The target is a phosphotransferase system HPr-related protein from Eubacteriales.

Target sequence: MKTLTARIKVPEGLHVKPASKIFMEARKYGCRITAFGSERQADCKNIMELLSLEAAFGEELRFEFDGAGEEKAREAFKLLLRET

Starting nanobody, numbered sequentially along the chain: QVQLVESGGGLVQAGGSLRLSCAASGRDSGIINFGWFRQAQGKEREFVATISSSNSKTYYTNSVKGRFTISRDDATNTVYLQMNSLKPEDTAIYYCAAFVLTLDESQLTYVLSIYWGQGTQVTVSS

A model of the two together, with the target as the first chain:
């Protein structure tokens, strides 16, 4: 299991566009990818759960990558979340 | 292509109710969820509610939980938002959305497309 912590850098928060990017990236890997917010968690392979996190600008999310390709997935998310 | 047409918006007093409808037409292959979003003046469009196309599981933003209910009628291909106990802060343009995931077989990659309705104004007076 690999982990990554990232802050939401988009002023509007985890809106449709950044949530869609996370969803599409997560689908590339076989591992389970889970995002943990302050009160909710989301399967990153489920766009509805990502939207329901309602992560605000500056909010810190913790990601867990567990399974096949977990290291590659974490590295991809590290780059993706730097830009969102 | 998916076409979405919202209706049911209007002016209502605080504490009142409205029911929004979203009629979906066109091919529905690949739709993974429908959703309602809203945009208040001067703000970004925000998530309100979503419903899975496959198992009808629902999710809501915290500020509407217990007051709003999303539902779907497969026979008429219509998605609803029942809005109860309305507050002035619920005032916004409400948009219906469909999230469509399709496989591009030539590229062996998935494509996510989001289709939006035109929006319907909801105004809640104090």
């Amino acid at each position: 299991m690999k982990t990554l912590t990232a802050r939401i850098k988009v002023p509007e928060g985890l809106h449709v566009k950044p949530a869609s990017k996370i969803f599409m990236e997560a689908r590339k890997y076989g591992c389970r990818i889970t995002a943990f917010g302050s009160e909710r968690q989301a399967d990153c392979k489920n766009i509805m759960e990502l939207l329901s996190l309602e992560a605000a600008f500056g909010e810190e999310l913790r990601f867990e990558f567990d399974g096949a390709g977990e290291e590659k997935a974490r590295e991809a998310f590290k780059l993706l979340l730097r830009e969102t | 292509q998916v076409q979405l047409v919202e209706s049911g918006g209007g002016l209502v007093q605080a504490g009142g109710s409205l029911r929004l409808s979203c009629a979906a037409s066109g091919r529905d292959s690949g739709i993974i969820n429908f959703g309602w979003f809203r945009q208040a003046q001067g703000k970004e469009r925000e998530f309100v509610a979503t419903i899975s196309s496959s198992n009808s599981k629902t999710y809501y933003t915290n500020s509407v939980k217990g007051r709003f209910t999303i539902s779907r009628d497969d026979a008429t291909n219509t998605v609803y938002l029942q809005m109860n106990s309305l507050k002035p802060e619920d005032t916004a343009i409400y948009y219906c959305a469909a999230f469509v995931l399709t496989l591009d077989e030539s590229q062996l990659t998935y494509v996510l497309s989001i289709y939006w309705g035109q929006g319907t104004q909801v105004t809640v007076s104090s």

All structures here are computed, and whether binding rises or falls is a prediction that no experiment has checked.

The first mutant makes three swaps in the binder: Y59->R, Y110->M and V111->W. Y59, in CDR2, lies against target M48, E49 and S52 and hydrogen-bonds to E49. In CDR3, Y110 grazes target M24 and R27, and V111 grazes M24. Predicted affinity decreases, so the starting design remains the current lead. R59 forms a salt bridge with E49 and trades packing on target S52 for a hydrogen bond, while M110 and W111 stay peripheral. The new charge pair may not repay the loss of the ring, though no single swap can be blamed.

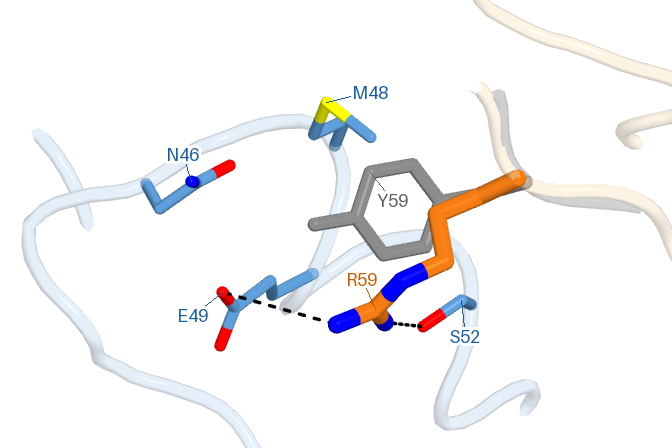
Y59->R beside target M48, E49 and S52, with the old side chain gray, the new one orange and target residues blue. Throughout, dashed lines are the polar contacts of just the one model drawn; some don't hold up in repeat predictions, and the text doesn't count them.

Mutant 2 combines N33->R, L101->H and L112->E. N33, in CDR1, rests on target M48. The two CDR3 leucines cover target F23 and M24, with L101 also reaching R27 and L112 reaching S20. The modelled interface deteriorates sharply, and no reliable binding arrangement emerges. Placing polar or charged groups against so much nonpolar surface is the likely problem.

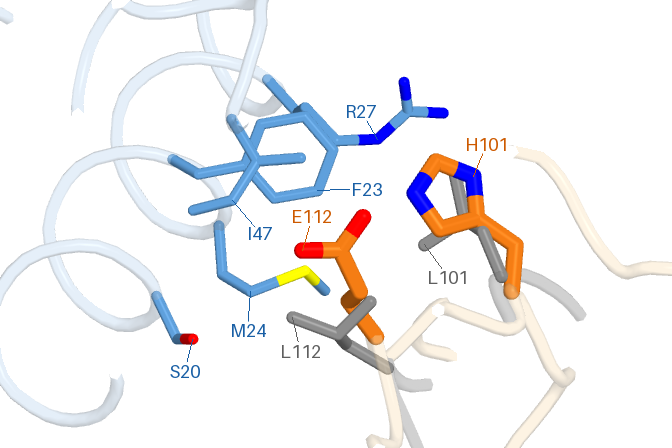
L112->E and L101->H near target F23, M24 and R27, overlaid on the current lead's pose.

Mutant 3 carries N55->D, F99->L and Y110->D. N55, in CDR2, has no stable contact, F99 in CDR3 sits against target V16 and I47, and Y110 skims M24 and R27. Predicted affinity decreases steeply. The complex is too uncertain to read contacts from, and the cause could be the smaller side chain at 99, the added negative charges, or both.

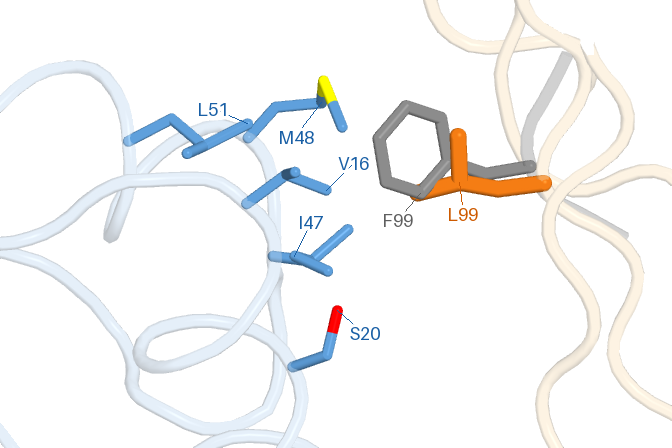
F99->L among target V16, I47 and L51.

Mutant 4 has the single swap T50->R, at a CDR2 residue that touches target M48. This is predicted to diminish binding greatly, leaving no dependable pose. Arginine is long and charged, and probably cannot fit where a compact threonine meets the methionine.

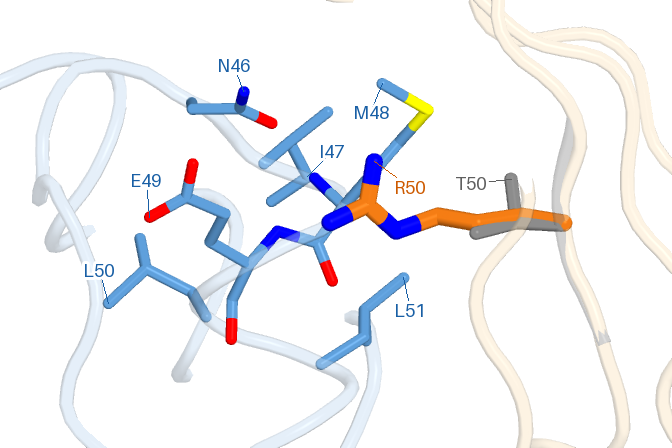
T50->R near target M48 and L51, overlaid on the current lead's pose.

Mutant 5 makes Y59->H alone, replacing the tyrosine that spans target M48, E49 and S52. The modelled interface deteriorates. Histidine keeps the packing on M48 and S52 but loses both packing and hydrogen bonding with E49, presumably because it is too short.

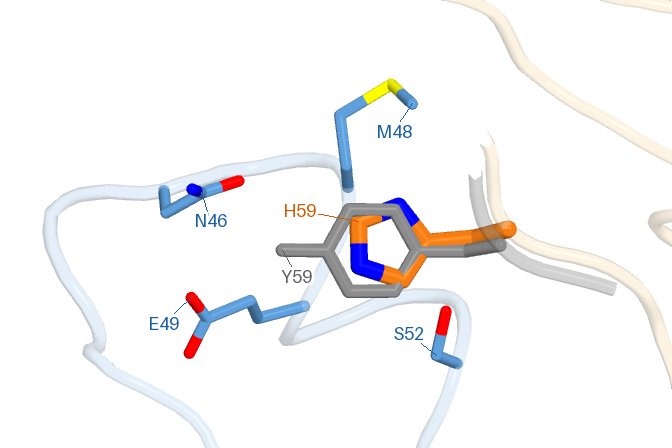
Y59->H beside target M48, E49 and S52.

In mutant 6 the swaps are I32->V, Y59->F and L112->I. I32, in CDR1, contacts target F23, Y59 donates its hydrogen bond to E49, and L112 lies over S20, F23 and M24. Predicted affinity decreases heavily, with no trustworthy placement of the binder. Each change looks conservative, but removing a methyl group, removing a hydroxyl and moving a branch point may together loosen both sides of the interface.

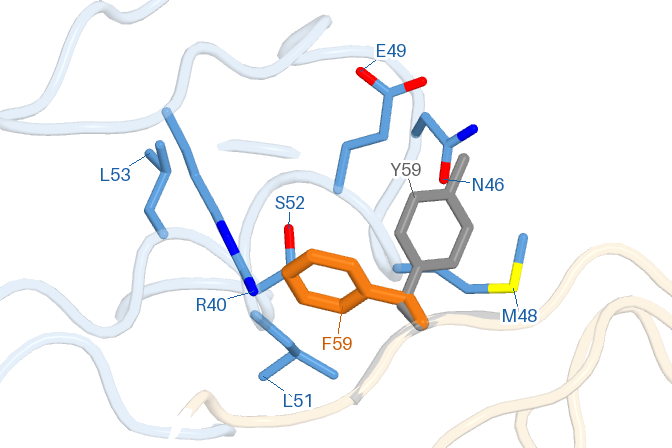
Y59->F near target M48, E49 and S52, overlaid on the current lead's pose.

Mutant 7 pairs S52->Y with F99->W. The binder's S52, in CDR2, touches target M48, and F99 touches V16 and I47. The modelled interface deteriorates severely and the docking becomes uncertain. Both swaps add bulk where the chains already meet, so crowding at either site is plausible.

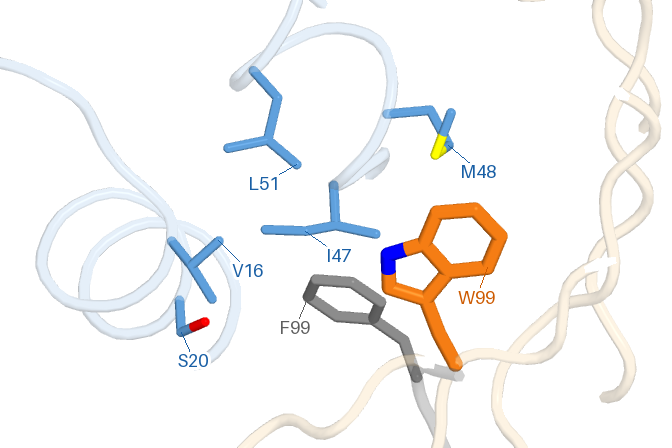
F99->W among target V16, I47, M48 and L51.

Mutant 8 introduces Y59->W, changing the ring that covers target M48, E49 and S52. The swap is predicted to diminish binding. Tryptophan still lies on M48 and E49, but the hydrogen bond and the S52 contact are gone. Aromatic character alone seems insufficient, and tyrosine's particular shape appears to matter.

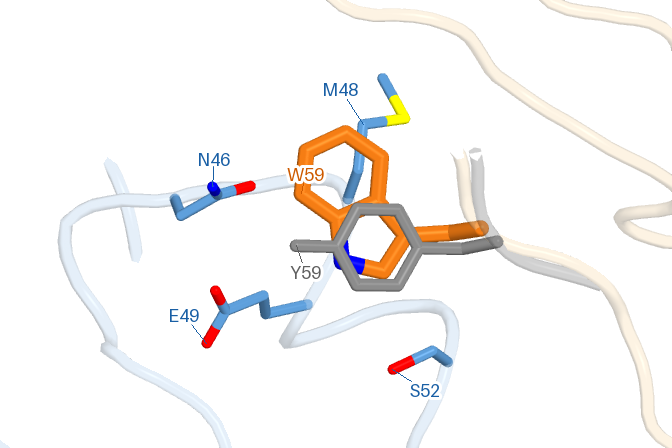
Y59->W beside target M48, E49 and S52.

Mutant 9 makes Y59->S at the same contact with target M48, E49 and S52. Predicted affinity decreases by a wide margin, and the binder finds no convincing position. Serine has a hydroxyl but no ring to carry it outward, so it probably can neither cover M48 nor reach E49.

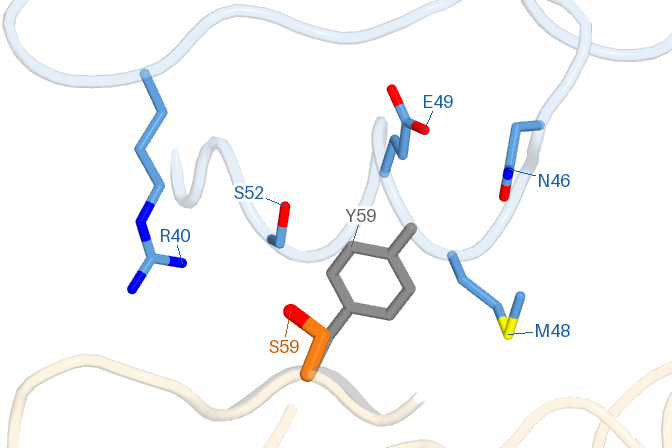
Y59->S near target M48, E49 and S52, overlaid on the current lead's pose.

Mutant 10 is L112->F, at the leucine facing target S20, F23 and M24. Predicted affinity is essentially unchanged, and the swap is not adopted. Phenylalanine meets the same residues, and binder F99 picks up target L51. This helical surface appears to accept a larger hydrophobic group without rewarding it.

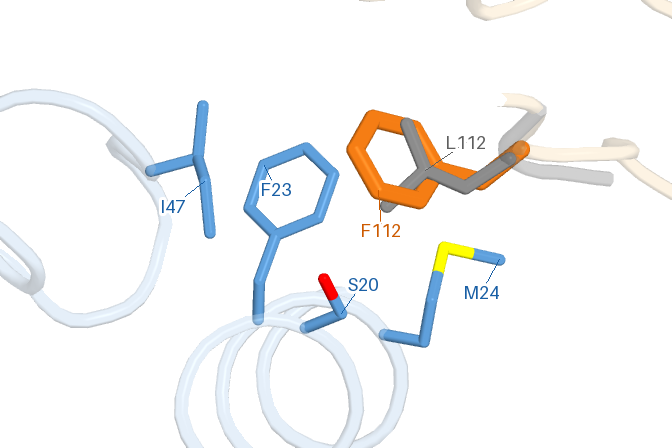
L112->F against target S20, F23 and M24.

Mutant 11 puts T50->E next to target M48, the threonine's packing partner. The modelled interface deteriorates drastically, with no credible pose. Arginine fares similarly here, so the sign of the charge seems unimportant. The site probably lacks either the room or the polar surroundings for a long, charged side chain.

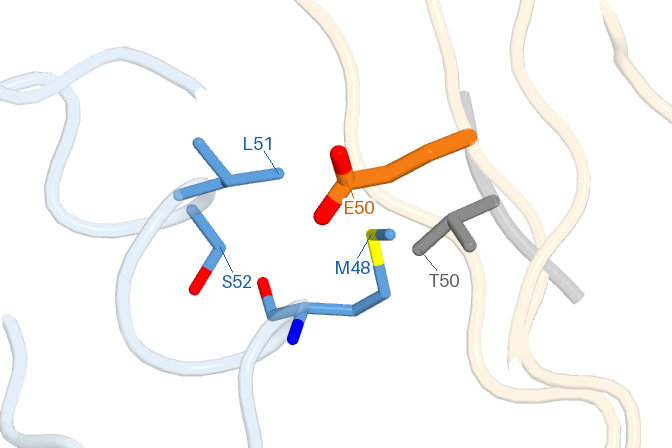
T50->E near target M48, L51 and S52.

Mutant 12 makes Y110->D by itself, where the tyrosine only brushes target M24 and R27. Predicted affinity increases, and this design becomes the current lead. D110 forms a salt bridge with R27, although framework residue E44 loses its contact with target E12. A loosely placed ring has given way to a complementary charge, which likely explains the gain. Mutant 3 contains the same swap, a reminder that companions can mask a useful change.

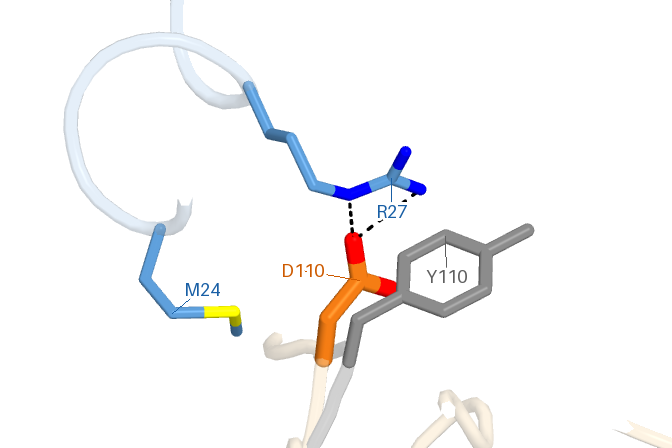
Y110->D near target M24 and R27.

Mutant 13 adds I32->L, F99->W and L112->I to the lead carrying D110. The old residues contact target F23 (from I32), V16 and I47 (from F99), and S20, F23 and M24 (from L112). The set is predicted to diminish binding markedly, and no reliable complex forms in the model. All three replacements are hydrophobic, which points to shape as the difficulty, without showing at which position.

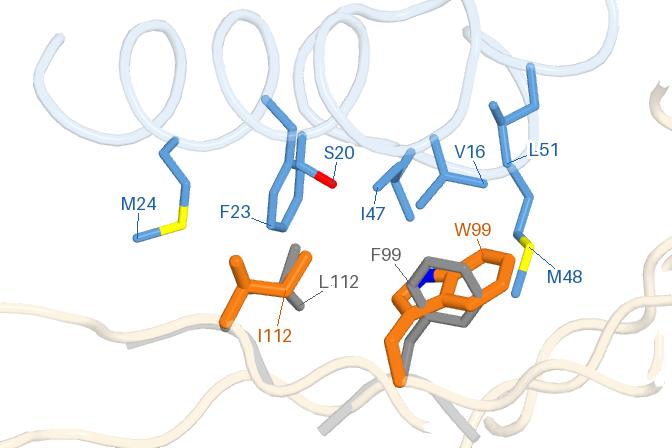
L112->I and F99->W near target V16, F23, M24 and I47.

Mutant 14 combines S52->G, Y59->E and L101->M. Binder S52 rests on target M48, Y59 spans target M48, E49 and S52, and L101 covers F23, M24 and R27. Predicted affinity decreases. M101 preserves the leucine's contacts, but G52 hardly reaches M48, and E59 sets a negative charge close to E49. Repulsion and thinner packing around M48 may both contribute.

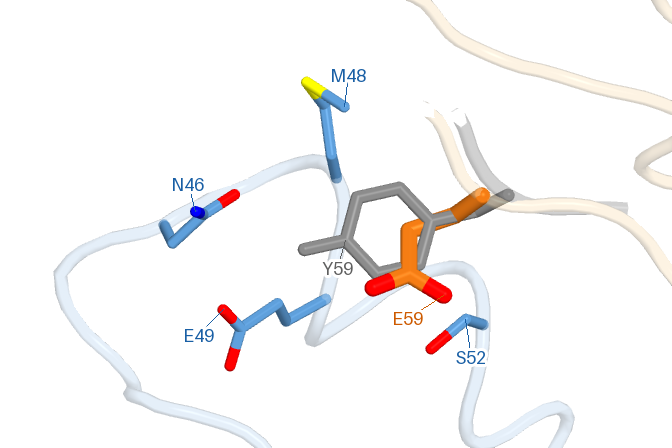
Y59->E beside target M48, E49 and S52.

Mutant 15 isolates F99->L, at the ring that meets target V16 and I47. The modelled interface deteriorates greatly, and the binder's placement becomes unreliable. Leucine is hydrophobic too, but probably cannot fill the space that the flat phenyl ring occupies. This swap could by itself account for the result of mutant 3.

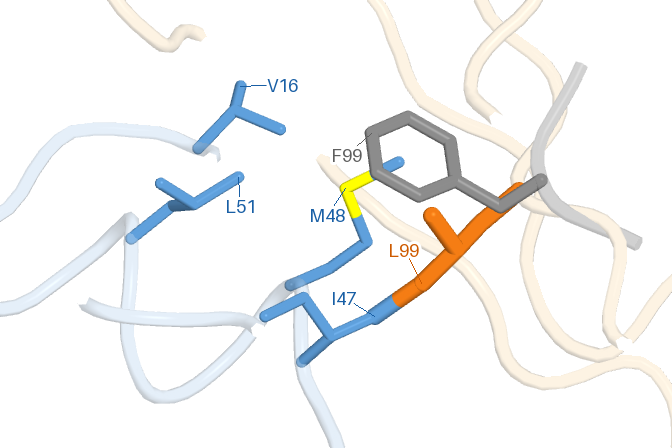
F99->L among target V16, I47, M48 and L51.

Mutant 16 changes three CDR3 residues: L103->Y, V111->I and S113->T. V111 grazes target M24, and the other two have no lasting contact. The combination is predicted to boost binding, and all three swaps join D110 in the current lead. The new side chains engage the target no more than the old ones. Elsewhere, binder E44 returns to target E12, bringing like charges close, and Y59 loses its hydrogen bond to E49. These contacts do not explain the gain, though an effect on loop shape is possible.

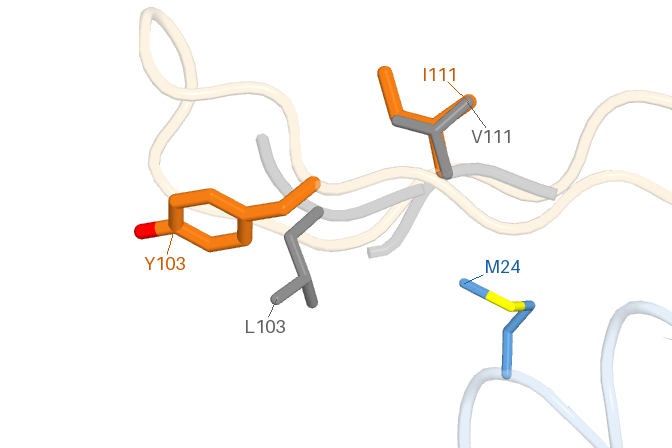
V111->I and L103->Y, with target M24.

Mutant 17 makes I31->L in CDR1, at a residue with no consistent target contact. Predicted affinity decreases. L31 also stays clear of the target, so the contacts offer no explanation. The swap may disturb the loop that positions neighboring I32.

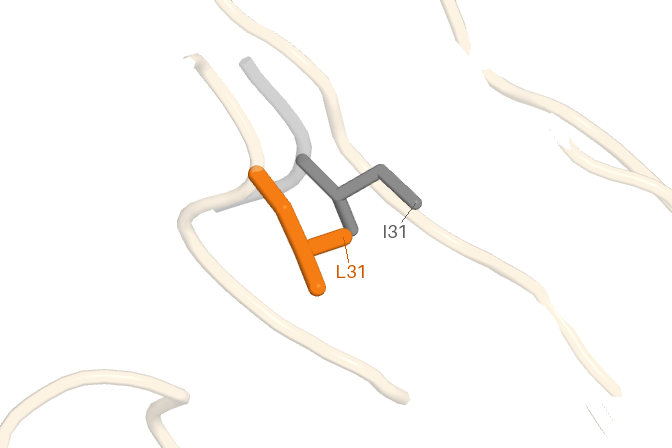
I31->L, with no target residue close enough to be drawn.

Mutant 18 is S52->I, at the binder serine that touches target M48. The modelled interface deteriorates strongly. Isoleucine still packs against M48, and binder F99 now reaches it too, so lost contact is not the cause. A bulky, branched side chain may strain this spot, which would also fit the result with tyrosine in mutant 7.

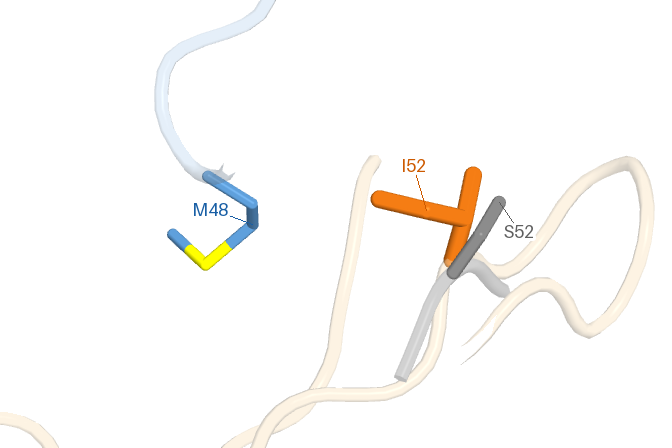
Binder S52->I beside target M48.

Mutant 19 pairs N33->A with I114->V. N33 lies against target M48, while I114, in CDR3, only skims V16 and S20. Predicted affinity increases, and both swaps enter the current lead. A33 keeps the M48 contact and V114 settles onto V16. In the framework, F47 gains contact with target E54 and the Y60 backbone hydrogen-bonds to target R40. Smaller side chains may let the surfaces sit closer, but the credit cannot be divided between the two swaps.

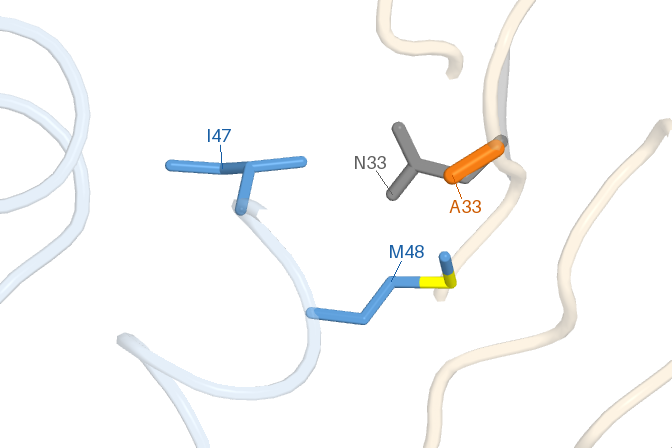
N33->A near target I47 and M48.

Mutant 19 is the best design overall. It carries N33->A, L103->Y, Y110->D, V111->I, S113->T and I114->V, its modelled interface is confident, and its predicted affinity is far above that of the starting nanobody.

Final sequence: QVQLVESGGGLVQAGGSLRLSCAASGRDSGIIAFGWFRQAQGKEREFVATISSSNSKTYYTNSVKGRFTISRDDATNTVYLQMNSLKPEDTAIYYCAAFVLTYDESQLTDILTVYWGQGTQVTVSS

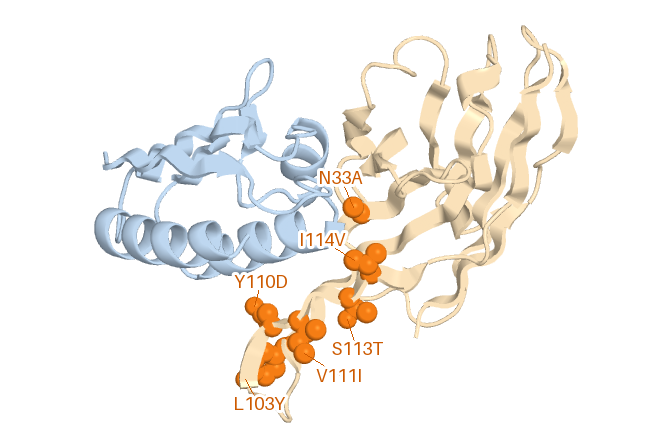
The final complex, with the target pale blue, the binder pale orange and the side chains that differ from the start as orange spheres.

The predictions favor a binder that fits closely around target M48, using small, uncharged side chains at 33, 50 and 52: here alanine, threonine and serine. Tyrosine at 59 completes this patch, covering target M48, E49 and S52, and it outperforms every replacement tried. Its hydrogen bond to E49 is present in the final model, although mutant 16 suggests that the bond is not the whole of its value.

The other nonpolar surfaces appear to want hydrophobic groups of the right shape. Phenylalanine is favored at 99, where it ends up against target I47 and L51. Binder I32, L101 and L112 cover the helix bearing F23 and M24, with phenylalanine also tolerated at 112, while V114 joins framework F37 and W116 on target V16. At the rim, an aspartate at 110 is favored opposite target R27. Binder Y60, T61 and N62 supply hydrogen bonds to target R40 and E54, but go untested.

The models argue against long charged residues at 50, added bulk at binder position 52, leucine at 99 and, less directly, polar groups on the F23 and M24 patch or an acid facing E49. They also counsel care with conservative swaps away from the target, since even I31->L is predicted to diminish binding.